The target is a diguanylate cyclase from Rhodospirillales, and the binder is an 89-residue minibinder.

Target sequence: MKPEEVFASLTAFQQGLAGHFDWLHRWYQAVLNRQDGVKFPDPAACACPFDQWHKNAGGTPFADFPDFAQLAAEHDEVHDKAAQLSGRAQAGLTVTTSDYETLMMSVLSFGATAQSLEREVWKALATVDPLTGLSNRQSMRTHLMGERDRAIRQKLPLSLALADIDHFKKINDGFGHSQGDKVLRAVAAVLKATVRPYDVVYRYGGEEFLLCLPGTNAENGALVLERIRAAIAALELTDDRGTPIPVTATFGIAEINADLSVDDAIELADRALYDGKLGGRNKVVITA

Starting binder sequence: MKKKERIEELIKFVERIMDKILSYLKKFDDIDDDEEKEMTKELNEIKDEFKKKLDDDMSDQELDKLFFEVMVKLEKAYYNFLDRLRRKR

Every structure described here is modelled, and every change in binding is a prediction, not a measurement.

The first variant carries two mutations in binder helix 3, Asp60→Phe and Tyr79→Asp. Binding outlook: likely positive, so this variant becomes the parent sequence. Residue 60 has no steady target contact before or after. Tyr79 lies against target Phe21, Val107 and Gly111, and its side chain hydrogen-bonds to the Val107 backbone; Asp79 keeps only the Phe21 contact. In the loop, binder Asp29 gains a salt bridge with target Arg119 while Asp30 loses its own. These contacts do not explain the predicted gain, and the two mutations are not separated.

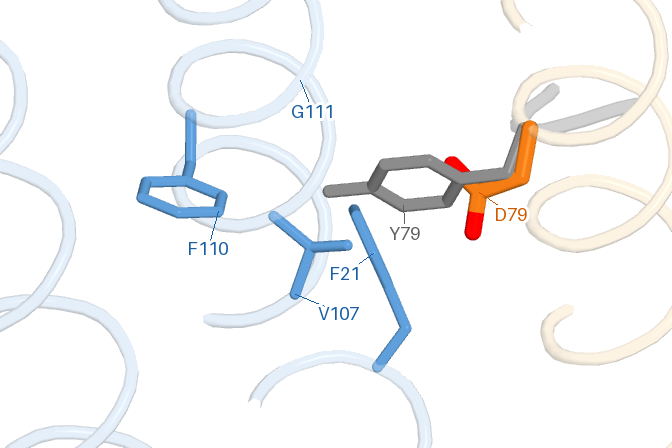
Close-up of Tyr79→Asp, with the old side chain in gray, the new one in orange and target residues Phe21, Val107, Phe110 and Gly111 in blue. Dashes in these pictures mark polar contacts in a single prediction; a bond that most other predictions lack is treated as absent in the text.

After Tyr24→Glu in helix 1 with Phe67→Val and Lys76→Phe in helix 3, the binder is predicted to hold on to the target more tightly than the parent sequence does, and the triple variant takes its place as parent. Tyr24 rests on target Leu108, Ser109 and Ala112, whereas Glu24 only grazes Ala112. Val67 keeps the contact with Tyr100 but loses Thr97. Lys76 has slight contact with His25; Phe76 lies firmly against it. An aromatic side chain plausibly suits that spot better than a flexible charged one, but the prediction covers all three mutations together.

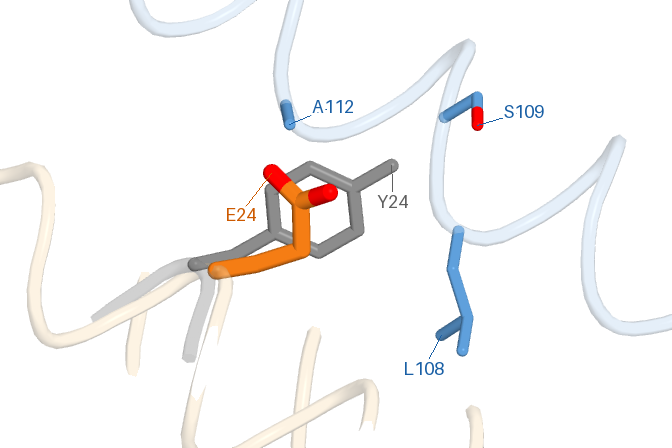
Close-up of Tyr24→Glu beside target residues Leu108, Ser109 and Ala112.

With Asp64→Leu in place in helix 3, the binder is expected to underperform the parent sequence by a wide margin, and the parent is retained. Asp64 sits at the edge of the interface, lightly touching target Val95 and Tyr100. The model gives no reliable placement for the Leu64 variant, so its contacts cannot be read. Exchanging a charged side chain for a greasy one may be poorly suited to this position.

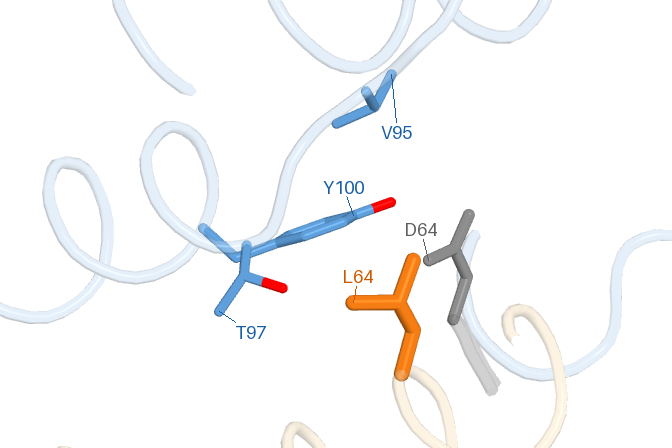
Close-up of Asp64→Leu near target residues Val95, Thr97 and Tyr100.

For Leu74→Lys, also in helix 3, binding outlook: likely strongly negative. The parent sequence stands. Leu74 makes only slight contact with target Met104, yet the Lys74 variant has no dependable modelled pose. A probable reason is that lysine brings a positive charge to a place where the neighboring target side chain is hydrophobic.

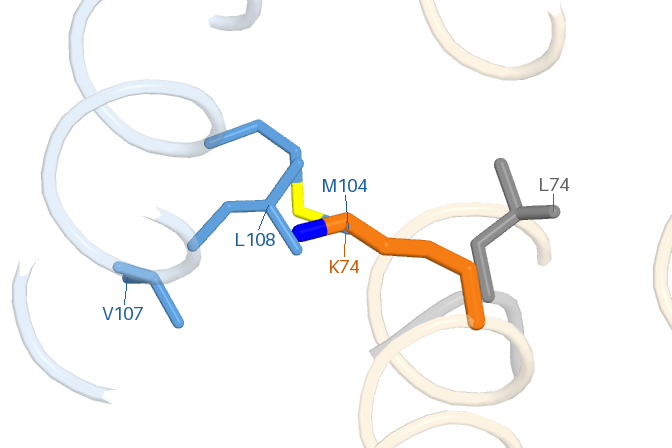
Close-up of Leu74→Lys, with the variant laid onto the earlier design's pose, near target residues Met104, Val107 and Leu108.

After Arg89→His at the binder's C-terminal end, the binder is predicted to hold on to the target about as tightly as the parent sequence does, and the parent is unchanged. Arg89 lies against target Arg119 despite their like charges. His89 touches that residue only lightly. Lost packing and eased repulsion may roughly cancel.

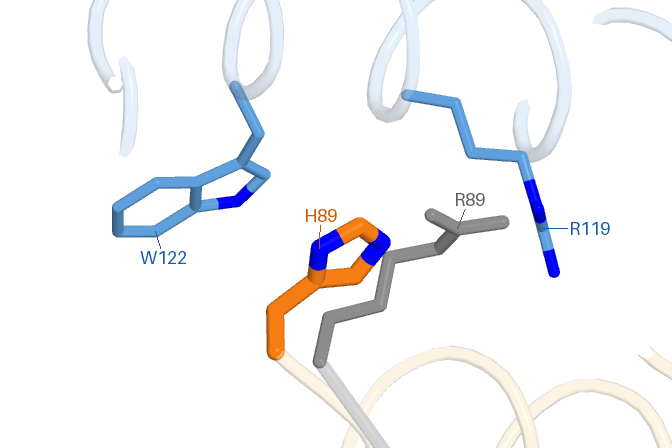
Close-up of Arg89→His near target residues Arg119 and Trp122.

With Glu75→Met and Tyr78→Ile in helix 3 and Arg89→Lys at the C-terminal end, the binder is expected to fall far short of the parent sequence, which is kept. Glu75 hydrogen-bonds to target His25 and lies against Met104 and Val107; Met75 contacts Tyr28 and Met104 instead. Ile78 keeps Tyr78's contact with Leu108, and Lys89 makes only slight contact with Glu118 and Trp122. The whole pose shifts, and Arg6 loses its hydrogen bond to Thr97. Loss of polar pairing at position 75 may contribute, though the mutations are not isolated.

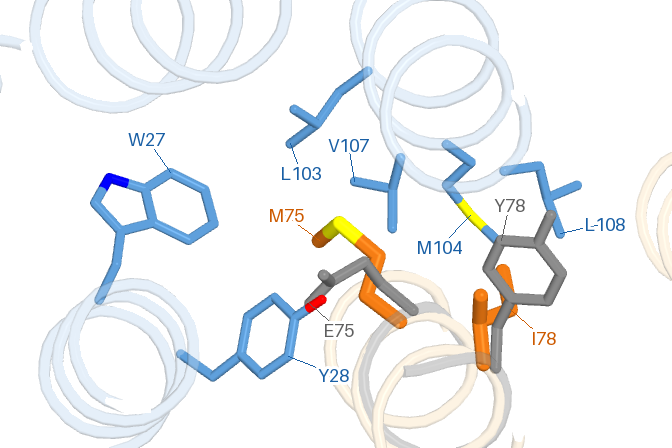
Close-up of Glu75→Met and Tyr78→Ile, with the old binder laid onto the new pose, near target residues Trp27, Tyr28, Leu103, Met104, Val107 and Leu108.

The next variant combines Glu9→Lys in helix 1 with Asp64→Glu and Glu75→Tyr in helix 3. Binding outlook: likely strongly negative, leaving the parent sequence in place. Glu9 hydrogen-bonds to target Thr97, but Lys9 has no steady contact. Glu64 gains a salt bridge with Arg34 and a hydrogen bond to Tyr100. Tyr75 keeps the His25 hydrogen bond and adds contacts with Phe21, Leu24 and Tyr28. More contacts at two positions thus accompany a much poorer prediction, which the contacts do not explain.

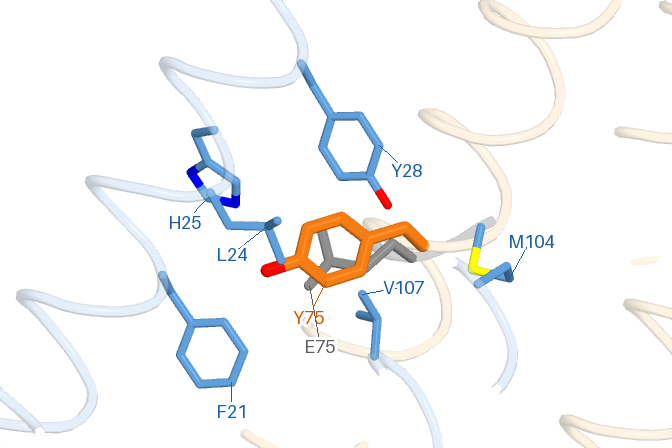
Close-up of Glu75→Tyr among target residues Phe21, Leu24, His25, Tyr28, Met104 and Val107.

After Phe28→Gln in the loop following helix 1, the binder is predicted to hold on to the target about as tightly as the parent sequence does, and the parent stays. Phe28 lies against target Gln115 and Arg119. Gln28 hydrogen-bonds to Arg119 through both its side chain and its backbone, while Asp30 loses its salt bridge with Arg119 and Arg86 its hydrogen bond to Gln115. The polar gains and losses plausibly offset each other.

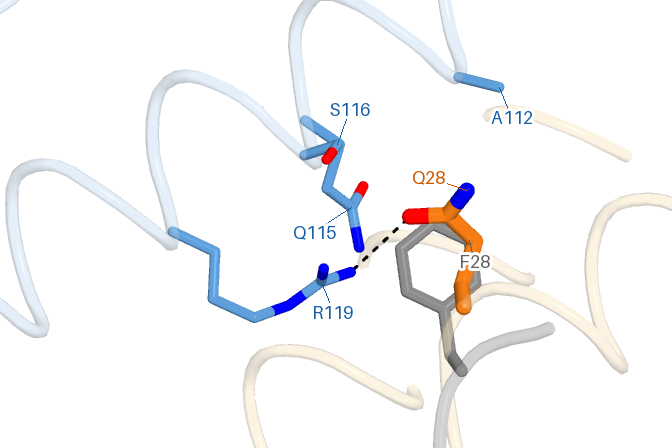
Close-up of Phe28→Gln near target residues Ala112, Gln115, Ser116 and Arg119.

With Ile17→Arg in helix 1, Leu82→Ile in helix 3 and Arg89→Lys in place, the binder is expected to underperform the parent sequence by a wide margin; the parent is retained. Ile17 lies against target Met104 and Met105, and Leu82 against Gln115. The variant has no trustworthy pose from which to read new contacts. A charged arginine probably fits poorly against two methionines, but the triple change leaves its share unknown.

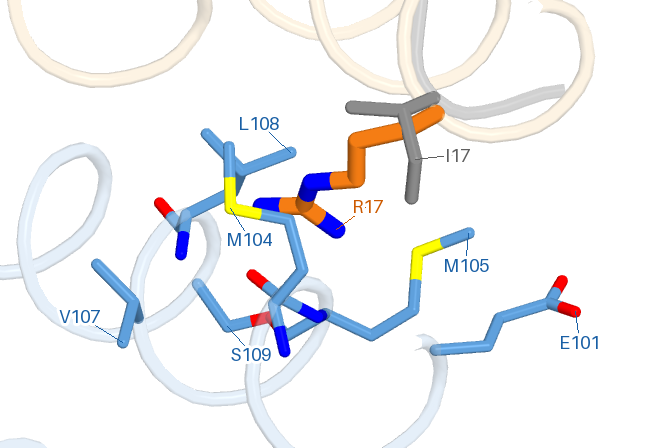
Close-up of Ile17→Arg, with the variant laid onto the earlier design's pose, near target residues Glu101, Met104, Met105, Val107, Leu108 and Ser109.

For Phe28→Tyr, Glu75→Asn and Arg89→Glu together, binding outlook: likely negative. The parent sequence remains. Tyr28 preserves the contacts with target Gln115 and Arg119, and Glu89 forms a salt bridge with Arg119. Asn75, however, loses the hydrogen bond to His25 and only grazes Leu24, Met104 and Val107, while Phe76 loses its contact with His25. The shorter side chain at position 75 may reach the target less well, though no mutation is tested alone here.

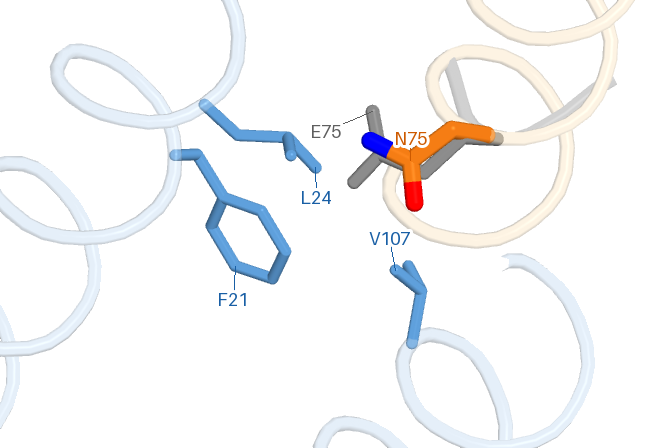
Close-up of Glu75→Asn, with the old binder laid onto the new pose, near target residues Phe21, Leu24 and Val107.

After Glu24→Asp in helix 1 and Asp64→Gly in helix 3, the binder is predicted to hold on to the target more loosely than the parent sequence does, and the parent is kept. Asp24 contacts target Ala112 more fully than Glu24 does, but Gly64 has no steady contact. Elsewhere, Arg6 and Glu9 lose their hydrogen bonds to Thr97. Removing the side chain at position 64 may weaken this polar edge; the pairing prevents a firm assignment.

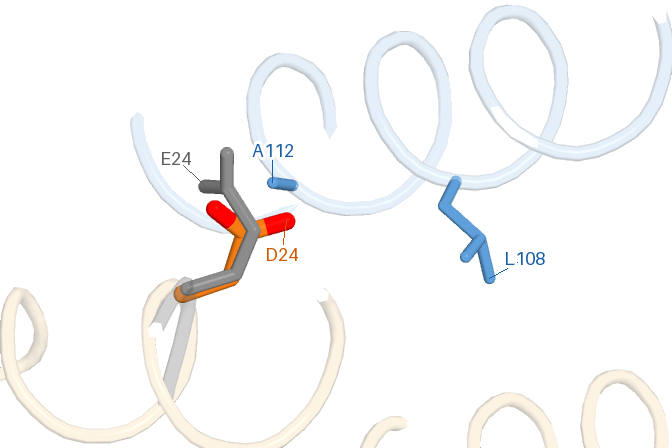
Close-up of Glu24→Asp near target residues Leu108 and Ala112.

With Leu10→Phe in helix 1 and Glu69→Asn and Met71→Gln in helix 3, the binder is expected to fall far short of the parent sequence, which stands. Phe10 gains packing on target Thr97, and Asn69 retains a slight touch on Leu32. Met71 contacts Tyr100 and Leu103; Gln71 contacts Met104 instead. Arg6 and Glu9 again lose their hydrogen bonds to Thr97. Polar glutamine may suit this largely hydrophobic patch less well, but the three mutations are inseparable.

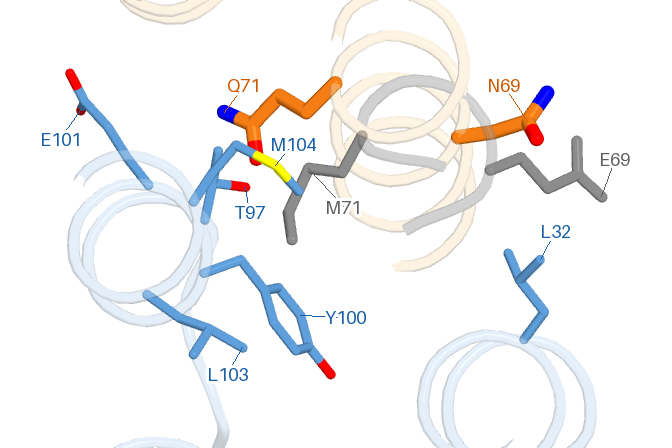
Close-up of Met71→Gln and Glu69→Asn near target residues Leu32, Thr97, Tyr100, Glu101, Leu103 and Met104.

Another variant joins Ile17→Val in helix 1 with Met71→Leu and Glu75→Tyr in helix 3. Binding outlook: likely strongly negative, and the parent sequence is unchanged. The smaller Val17 keeps target Met104 but loses Met105. Leu71 keeps Tyr100 and exchanges Leu103 for Met104. Tyr75 contacts Phe21, Leu24, Tyr28 and Val107 but lacks Glu75's hydrogen bond to His25. Reduced reach at position 17 is one possible factor among the three mutations.

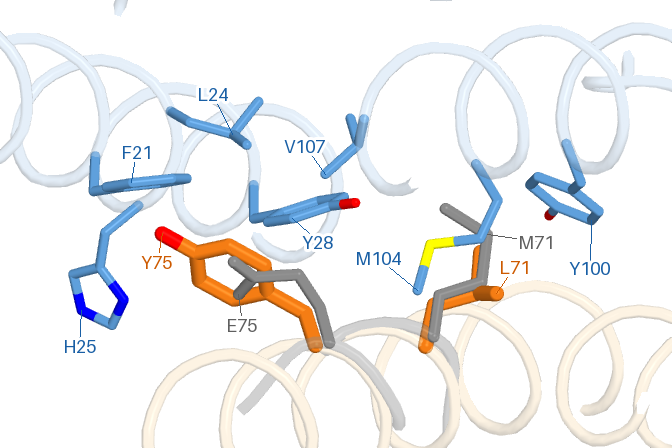
Close-up of Glu75→Tyr and Met71→Leu near target residues Phe21, Leu24, His25, Tyr28, Tyr100, Met104 and Val107.

After Phe13→Ser in helix 1, the binder is predicted to hold on to the target more tightly than the parent sequence does, and this variant is carried forward. Phe13 lies against target Thr97, Tyr100 and Glu101; Ser13 instead hydrogen-bonds to Glu101. Leu10 gains packing on Thr97 and Asp64 a hydrogen bond to it, while Arg6 and Glu9 lose theirs. A small polar side chain plausibly suits the charged Glu101 better than an aromatic ring does. This mutation is tested alone, so the predicted gain belongs to it.

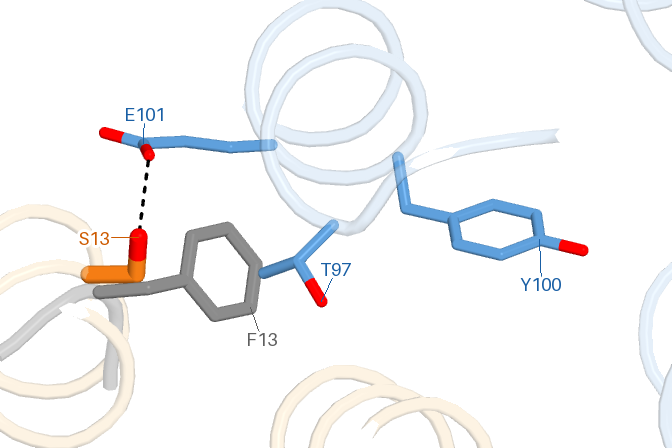
Close-up of Phe13→Ser near target residues Thr97, Tyr100 and Glu101.

The Phe13→Ser variant is the best design overall, with predicted binding far better than that of the starting sequence. It combines Phe13→Ser, Tyr24→Glu, Asp60→Phe, Phe67→Val, Lys76→Phe and Tyr79→Asp.

Final binder sequence: MKKKERIEELIKSVERIMDKILSELKKFDDIDDDEEKEMTKELNEIKDEFKKKLDDDMSFQELDKLVFEVMVKLEFAYDNFLDRLRRKR

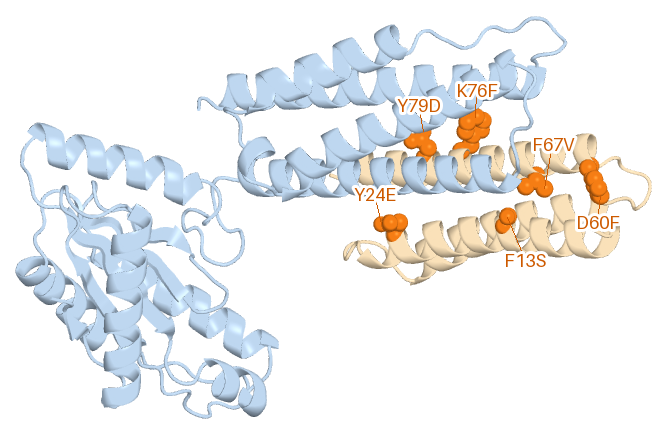
The whole final complex, with the target in pale blue, the binder in pale orange and the side chains that differ from the start as orange spheres.

The predictions favor a binder that sets hydrophobic side chains against the target's hydrophobic helical surface and places polar ones around it. In the final model, binder Ile17 and Ile21 cover Met104, Met105 and Leu108, while Phe68, Met71 and Val72 meet the patch around Tyr28, Leu32 and Tyr100. Phe76 adds an aromatic contact with His25 and Tyr28. Polar partners matter too: Arg16 pairs with Glu101, Asp29 and Asp30 with Arg119, and Arg86 with Glu118, while Ser13 hydrogen-bonds to Glu101 and Asp64 to Thr97. Glu75 is best left as glutamate, since every variant replacing it is predicted to be worse, although always alongside other mutations. The clearest changes to avoid are leucine at position 64 and lysine at position 74, each predicted to be strongly harmful alone. Replacing Ile17 or Met71 also looks risky, but only in combinations. Positions 28 and 89 are more forgiving, with Phe28→Gln and Arg89→His each predicted to be nearly neutral. Added contacts alone are a poor guide: tyrosine at position 75 gains several, yet both variants carrying it are predicted to bind far less well.